# Side-chain swaps in a nanobody designed against an antibiotic biosynthesis monooxygenase

The surface covered by this nanobody (VHH) lay where helices of the target, an antibiotic biosynthesis monooxygenase, ran beside a strand near its C-terminus. It mixed hydrophobic side chains with acidic and basic ones. All structures and outcomes described here were computed by a predictive model, and real binding may differ.

Target sequence: MSLYTILVEFDIKPGHEHEFAQLVTENAQKSVEVEPGCHQFDVWTCSQNPQTFVLYEIYENEAAFRDHMSVEHFKLFDAAIGDMVADKRVRRLLPTADAAA

Starting nanobody: EVQLQASGGGFVQPGGSLRLSCAASGYTVGDYLNGWFRQAPGKEREFVSAIGSGGRDRTYYADSVKGRFTISRDNSKNTVYLQMNSLRAEDTATYYCAPYEGSLIVTNEDMYFYWGQGTQVTVSS

Co-folded model of the target and the binder:
């Protein structure tokens, strides 16, 4: 069984950190609660740069991740944060065994 | 079923211009972010440009093409365009278009799930 794991970084514009933290936390909590394919959704800030948010997300498979991008709570979150975000970076993560193969 | 037909490539001299088209079916281009990527032989596929969804045509460009390339779309034809001016040898590549389901630009090709065959652009030195 191959999990779909991503690391997301958001650099948030000055003055938007608190509002973004509320929105991303709500989206993370809803995702785990109502999406059967969302196994984990952790939200962190960088201790030396509170404008940088890091999300660690684990989905059952690629299809579950694509389902996440289609659900209402994600779409509302995605629309609400547009003007707050200076940069968004996403990386697909692989288990070290798959990376070595 | 999502299908993407990229066209408009060809051979051109340095300093020349080409216009690429990406005709889409199976989705509405105006509802999605649409991106162009390119891949030179032996290299990774890299982000070139994207145009955002919704009523604002927010555009994004890789630094290497900014000021030379212009992305646009025609919703009535469900088609995305890439106008490429001042072409250089390093622009030689196969150009691909792909839709993105989120509203914020990501340049990692792994976040794009539908790809066409692409169109070849060759800039002869």
């Amino acid at each position: 069984m191959s999990l779909y794991t991503i690391l997301v970084e958001f650099d948030i514009k000055p003055g938007h950190e608190h509002e973004f933290a509320q929105l991303v936390t709500e989206n993370a909590q809803k995702s785990v609660e109502v999406e059967p394919g969302c196994h984990q959704f952790d939200v962190w800030t960088c201790s030396q740069n509170p404008q940088t948010f890091v999300l660690y997300e684990i989905y059952e498979n690629e299809a579950a991740f694509r389902d996440h991008m289609s659900v209402e709570h994600f779409k509302l979150f995605d629309a609400a944060i547009g003007d707050m975000v200076a940069d968004k970076r996403v990386r697909r993560l692989l288990p070290t065994a798959d990376a070595a193969a | 079923e999502v299908q993407l037909q990229a066209s408009g490539g060809g051979f051109v001299q340095p300093g020349g211009s080409l216009r690429l088209s990406c005709a889409a079916s199976g989705y509405t281009v105006g509802d999605y972010l649409n991106g162009w990527f390119r891949q030179a032989p032996g290299k990774e596929r890299e982000f070139v440009s994207a145009i955002g969804s919704g009523g604002r045509d927010r555009t994004y460009y890789a630094d290497s093409v900014k000021g030379r390339f212009t992305i646009s779309r025609d919703n009535s034809k469900n088609t995305v365009y890439l106008q490429m001016n001042s072409l250089r040898a390093e622009d030689t590549a196969t150009y691909y278009c792909a839709p993105y389901e989120g509203s914020l630009i990501v340049t990692n090709e792994d976040m794009y799930f539908y790809w066409g065959q692409g169109t070849q652009v060759t800039v002869s030195s």

Residues were numbered sequentially along each chain, without an antibody numbering scheme. In the starting model, the nanobody engaged the target through CDR3. Its Y100 and E101 rested on target M69, and its S103 hydrogen-bonded to target D78. Nanobody L104 lay against target I81, V85 and K88, while V106 and N108 met the target strand at K88 and V90. Further along the loop, M111 covered target F65 and V90, F113 touched target E62, F65 and R66, and Y114 leaned on and hydrogen-bonded to target R66.

Each step applied one or more swaps to the running best, initially the starting nanobody, and was compared with it. Swapped positions always belong to the nanobody.

## Step 1: G102→V + S103→N

G102→V + S103→N, both in CDR3, was predicted to be very harmful and was dropped. G102 had only grazed target M69 and D78, whereas S103 had made backbone and side-chain hydrogen bonds to D78. The variant could not be placed on the target with confidence. Valine restricts the backbone more than glycine, and asparagine changes the reach of a hydrogen bond, so either swap could have been responsible.

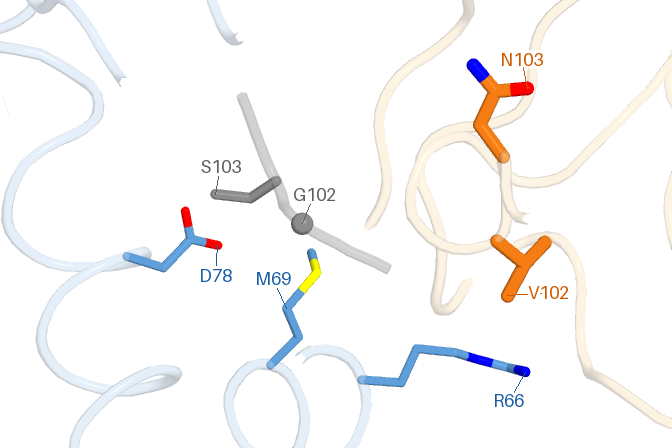
G102→V + S103→N laid onto the earlier design's pose near target R66, M69 and D78, with old side chains in gray, new ones in orange and target residues in blue. Each close-up shows one of several predicted models, with close polar atoms joined by dashes; the text goes by what most predictions agree on, which may be fewer bonds.

## Step 2: E101→I + S103→R

The CDR3 pair E101→I + S103→R was also predicted to do great harm and was discarded. No reliable binding mode remained. Isoleucine removed the charge from a residue lying on target M69. Arginine could in principle pair with target D78, but may have been too long for the place serine had occupied. Their separate effects were unknown.

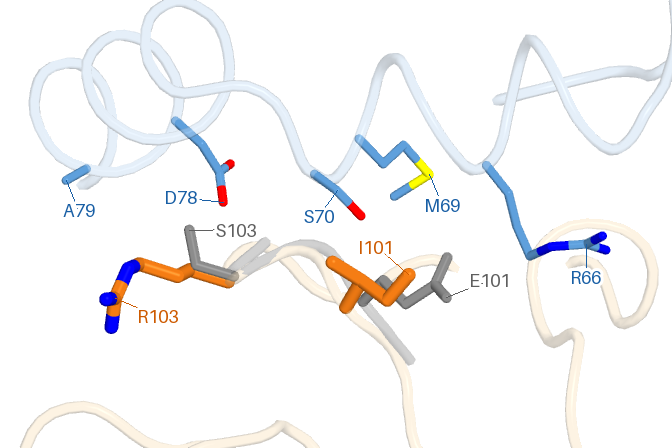
E101→I + S103→R with target R66, M69, S70, D78 and A79.

## Step 3: V106→D

On its own, V106→D in CDR3 was predicted to be severely harmful, and valine stayed. It had rested against target K88 and V90, and with aspartate the model found no convincing complex. A nearby lysine might seem to invite an acid, but much of a lysine side chain is hydrocarbon. The swap probably put a charge where nonpolar contact was needed.

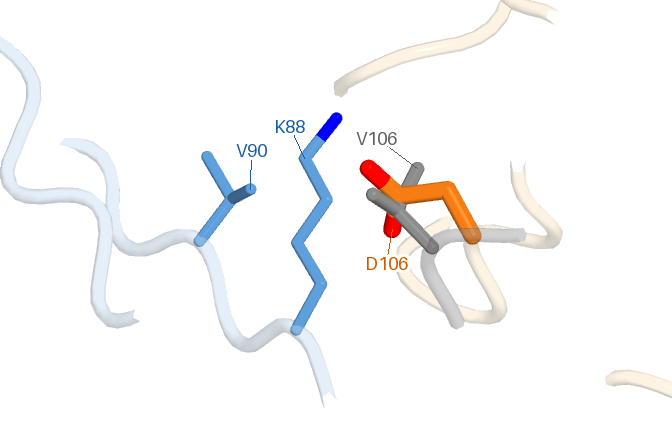
V106→D with target K88 and V90.

## Step 4: R58→N

The CDR2 swap R58→N was predicted to be harmless, though it brought no clear gain and was not kept. Arginine had just brushed target G82, and asparagine made no lasting contact. This peripheral position appeared to contribute little.

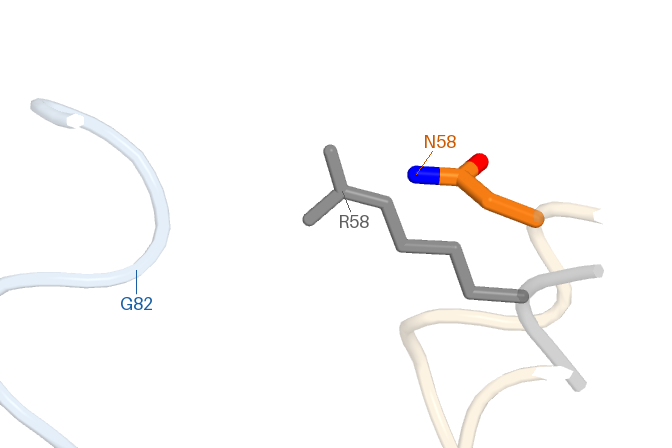
R58→N with target G82.

## Step 5: T107→R + E109→A

T107→R + E109→A in CDR3 was predicted to be helpful and became the running best. Neither position touched the target steadily before or after. Elsewhere, nanobody Y114 stopped packing against target R66 but kept its hydrogen bond. The contacts did not explain the gain. The loop's more positive charge or altered shape may have mattered, and neither swap could be credited alone.

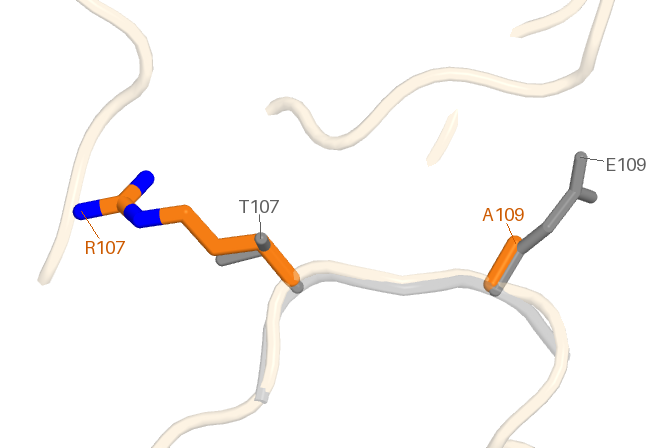
T107→R + E109→A, with no target residue close enough to be drawn.

## Step 6: E101→N + I105→T

With E101→N + I105→T, the predicted effect was strongly harmful, so both CDR3 residues were left as they were. In the running best, E101 only skimmed target R66 and M69, and I105 only skimmed target K88, yet the variant had no dependable placement. Losing an acid near the target arginine, or a hydrophobic side chain that supported the loop, might have accounted for this.

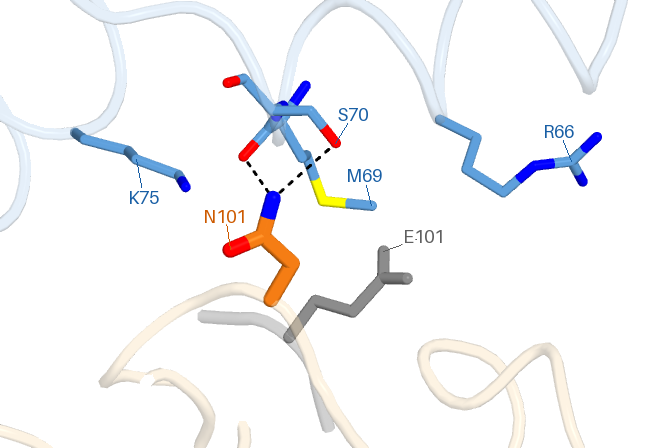
E101→N with target R66, M69, S70 and K75.

## Step 7: I105→P

I105→P was predicted to be highly harmful and was rejected. Although isoleucine had made little contact with target K88, proline left the docking uncertain. Proline lacks a backbone NH and constrains the chain, so it may have distorted CDR3 between L104 and V106, both of which lay on the target.

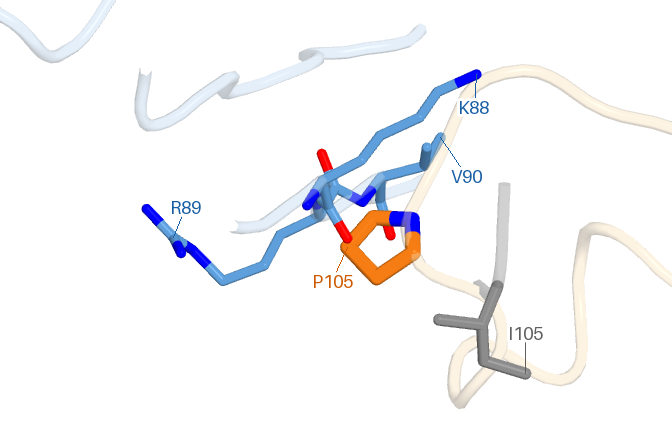
I105→P laid onto the earlier design's pose, with target K88, R89 and V90.

## Step 8: L104→F

A large harmful effect was predicted for L104→F in CDR3, and leucine was retained. It had nestled among target I81, V85 and K88, whereas the phenylalanine variant gave no trustworthy complex. Both side chains are hydrophobic, which suggested that this patch was selective for size and shape and suited a branched chain better than a rigid ring.

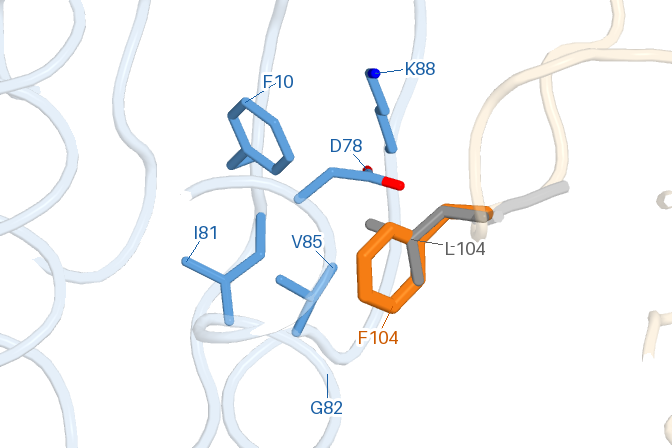
L104→F with target F10, D78, I81, G82, V85 and K88.

## Step 9: Y100→P + L104→Y

Y100→P + L104→Y was likewise predicted to be very harmful and was set aside. The model again could not settle on a placement. Proline removed the CDR3 ring that had lain on target M69, and tyrosine brought an aromatic group to the patch formed by target I81, V85 and K88. The result agreed with step 8, although the proline could also have caused it.

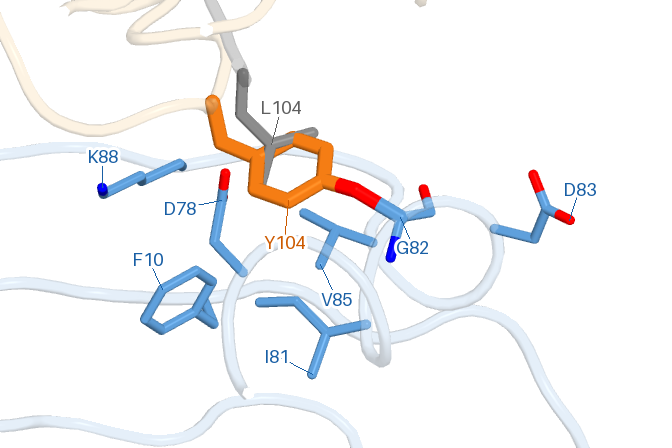
L104→Y with target F10, D78, I81, G82, D83, V85 and K88.

## Step 10: I105→Y

The swap I105→Y was predicted to be harmful and was not adopted. Tyrosine lost the faint contact with target K88 and made no steady one of its own. Nanobody S103 gained a hydrogen bond to the backbone of target D78, and nanobody R107 formed a salt bridge with target D87, but the design still fared worse. Taken with the threonine and proline variants, this hinted that isoleucine helped shape the loop.

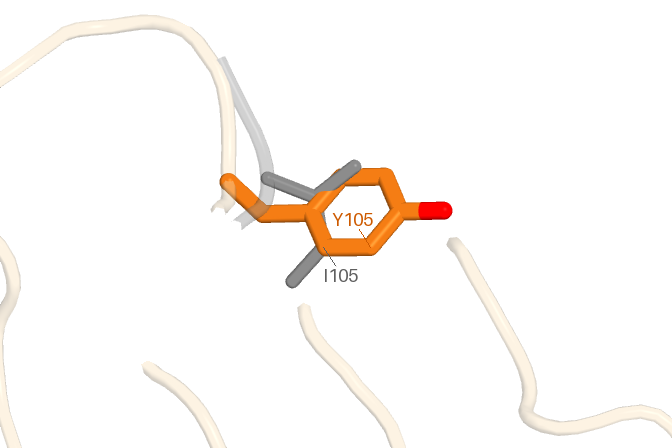
I105→Y, with no target residue near enough to be shown.

## Step 11: S103→G + N108→D

S103→G + N108→D in CDR3 was predicted to be harmful, and the running best was unchanged. Glycine kept the backbone hydrogen bond to target D78 but lost the one made by the serine side chain. N108 had hydrogen-bonded to the backbone of target V90, whereas aspartate only grazed target V90, R91 and R92. Unlike asparagine, a carboxylate cannot donate to a backbone carbonyl, and no salt bridge to the arginines appeared. Either loss could have contributed.

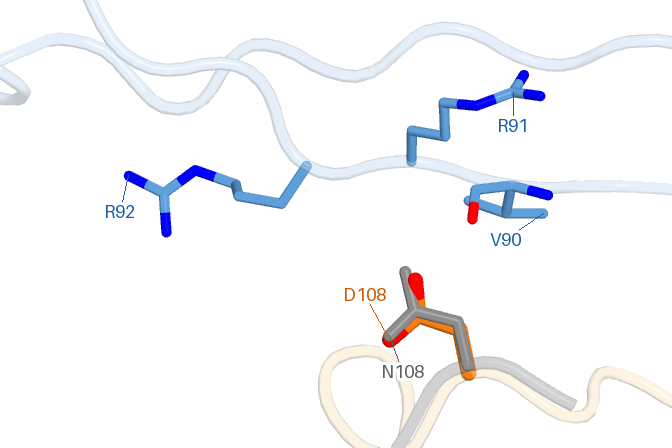
N108→D with target V90, R91 and R92.

## Step 12: Y114→N

Y114→N, late in CDR3, was predicted to be helpful and was carried forward. The tyrosine's hydrogen bond to target R66 disappeared, and asparagine made no steady contact. However, nanobody E101 now formed a salt bridge with R66 and packed against target M69, while nanobody Y100 gained a hydrogen bond to target K88. Nanobody F113 lost its contacts with target E62 and F65. Removing the bulky ring may have let the loop resettle and freed R66 for a charged partner.

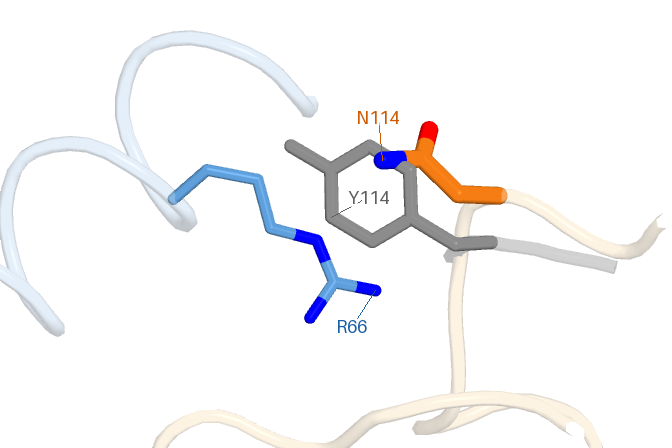
Y114→N with target R66.

## Step 13: G54→S + G55→R

In CDR2, G54→S + G55→R was predicted to be helpful and joined the running best. Neither glycine had held a steady contact, nor did S54, and R55 only brushed target A79. The larger changes were indirect: nanobody R56 hydrogen-bonded to the backbone of target G82, and nanobody L104 extended its packing to G82. Replacing flexible glycines may have steadied CDR2 in a useful position, although the swaps were not tested separately.

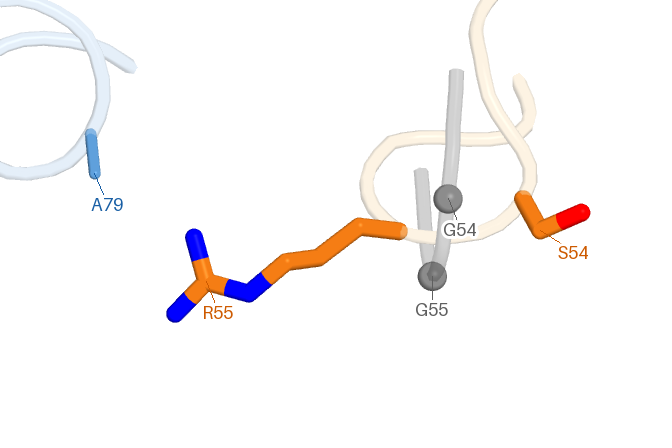
G54→S + G55→R with target A79.

## Step 14: Y100→F

Y100→F was predicted to be severely harmful, so tyrosine stayed. It had rested on target M69 and hydrogen-bonded to target K88, whereas phenylalanine held neither contact. The nanobody also lost the E101 salt bridge to target R66 and the contacts of R56 and L104 with target G82, while its F113 returned to target E62 and F65. Only a hydroxyl had been removed, suggesting that this group anchored the arrangement reached in steps 12 and 13.

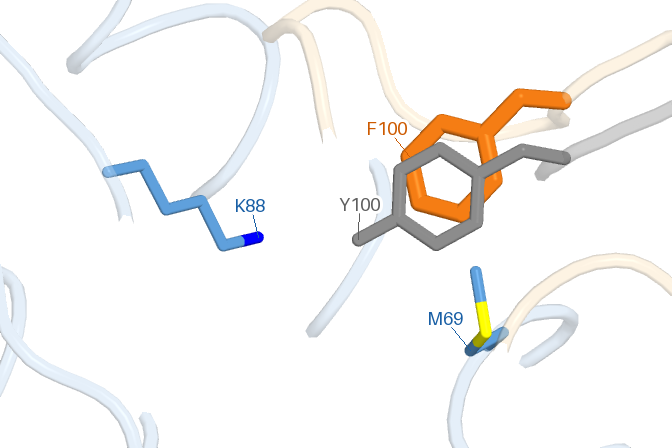
Y100→F with target M69 and K88.

## Step 15: Y100→V + F113→E

The prediction for Y100→V + F113→E was again very harmful, and the pair was abandoned. No confident complex emerged. Valine offered neither a ring for target M69 nor a hydroxyl for target K88. Glutamate might have paired with target R66, but it replaced a CDR3 ring that had lain against that residue. Given step 14, the loss of tyrosine may have been enough, leaving the effect of F113→E unresolved.

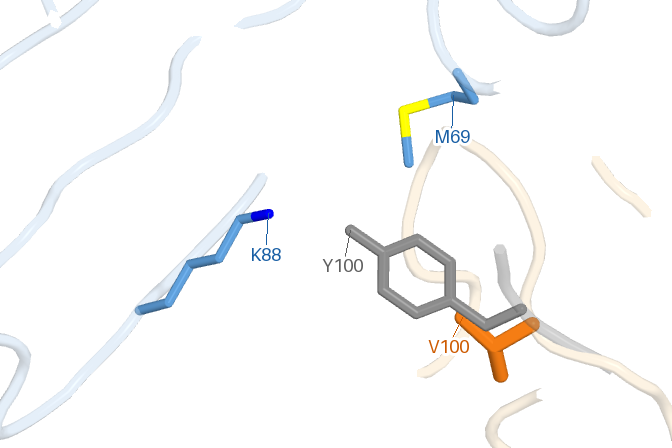
Y100→V laid onto the earlier design's pose, with target M69 and K88.

## Step 16: S103→T

S103→T was predicted to be harmless but no real improvement, and serine was kept. Threonine preserved the backbone and side-chain hydrogen bonds to target D78 and added some packing against it. It was the only replacement tried here that kept a hydroxyl, consistent with a preference for a small hydroxyl-bearing side chain, although the others had all been paired with a second swap.

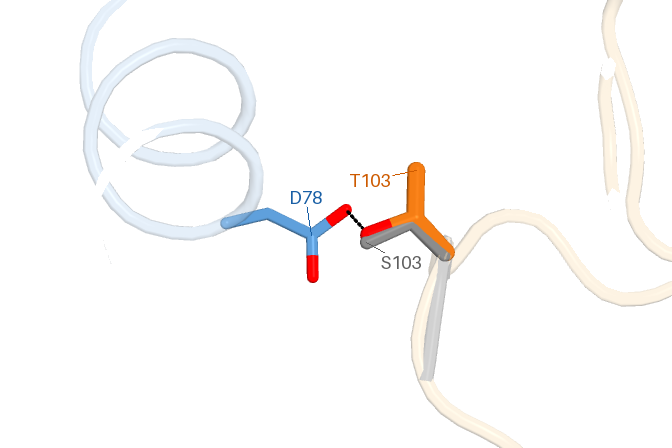
S103→T with target D78.

## The resulting design

The best design overall came from step 13 and carried G54→S + G55→R + T107→R + E109→A + Y114→N. It was predicted to be far better than the start, with moderate confidence in the modelled interface. In that model, nanobody R56 also formed a salt bridge with target D83, and nanobody M111 made a backbone hydrogen bond to target R66.

Final nanobody: EVQLQASGGGFVQPGGSLRLSCAASGYTVGDYLNGWFRQAPGKEREFVSAIGSSRRDRTYYADSVKGRFTISRDNSKNTVYLQMNSLRAEDTATYYCAPYEGSLIVRNADMYFNWGQGTQVTVSS

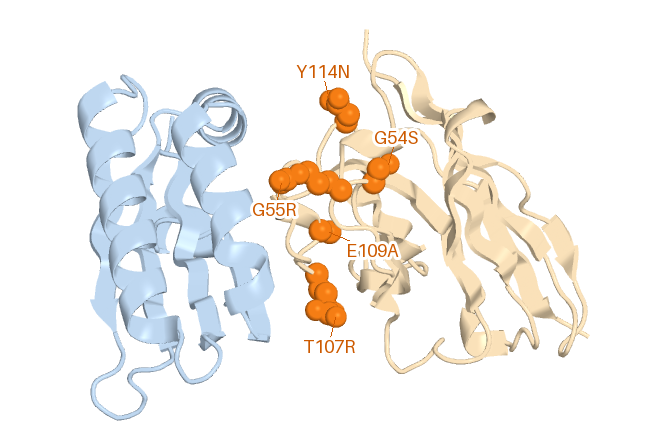
The whole final complex, with the target in pale blue, the nanobody in pale orange and side chains that differ from the start as orange spheres.

## What the predictions favored at this site

The predictions favored a CDR3 with leucine at 104 for target I81, V85 and K88, and a compact nonpolar residue at 106 for target K88 and V90. They favored tyrosine at 100, with its ring on target M69 and its hydroxyl at target K88, and serine or threonine at 103 for target D78. Nanobody E101 and R56 supplied opposite charges for target R66 and D83, N108 bonded to the target V90 backbone, and M111 and F113 covered target F65 and R66, respectively. None of these five was changed alone, so their requirements were less certain.

The predictions disfavored aromatic rings at nanobody position 104, an acid at 106, loss of the hydroxyl at 100 and every tested replacement of I105. The predicted gains came from swaps whose new side chains made little or no target contact, and in steps 12 and 13 they accompanied new interactions by other residues. The favored approach was therefore to preserve the central contacts and vary their surroundings.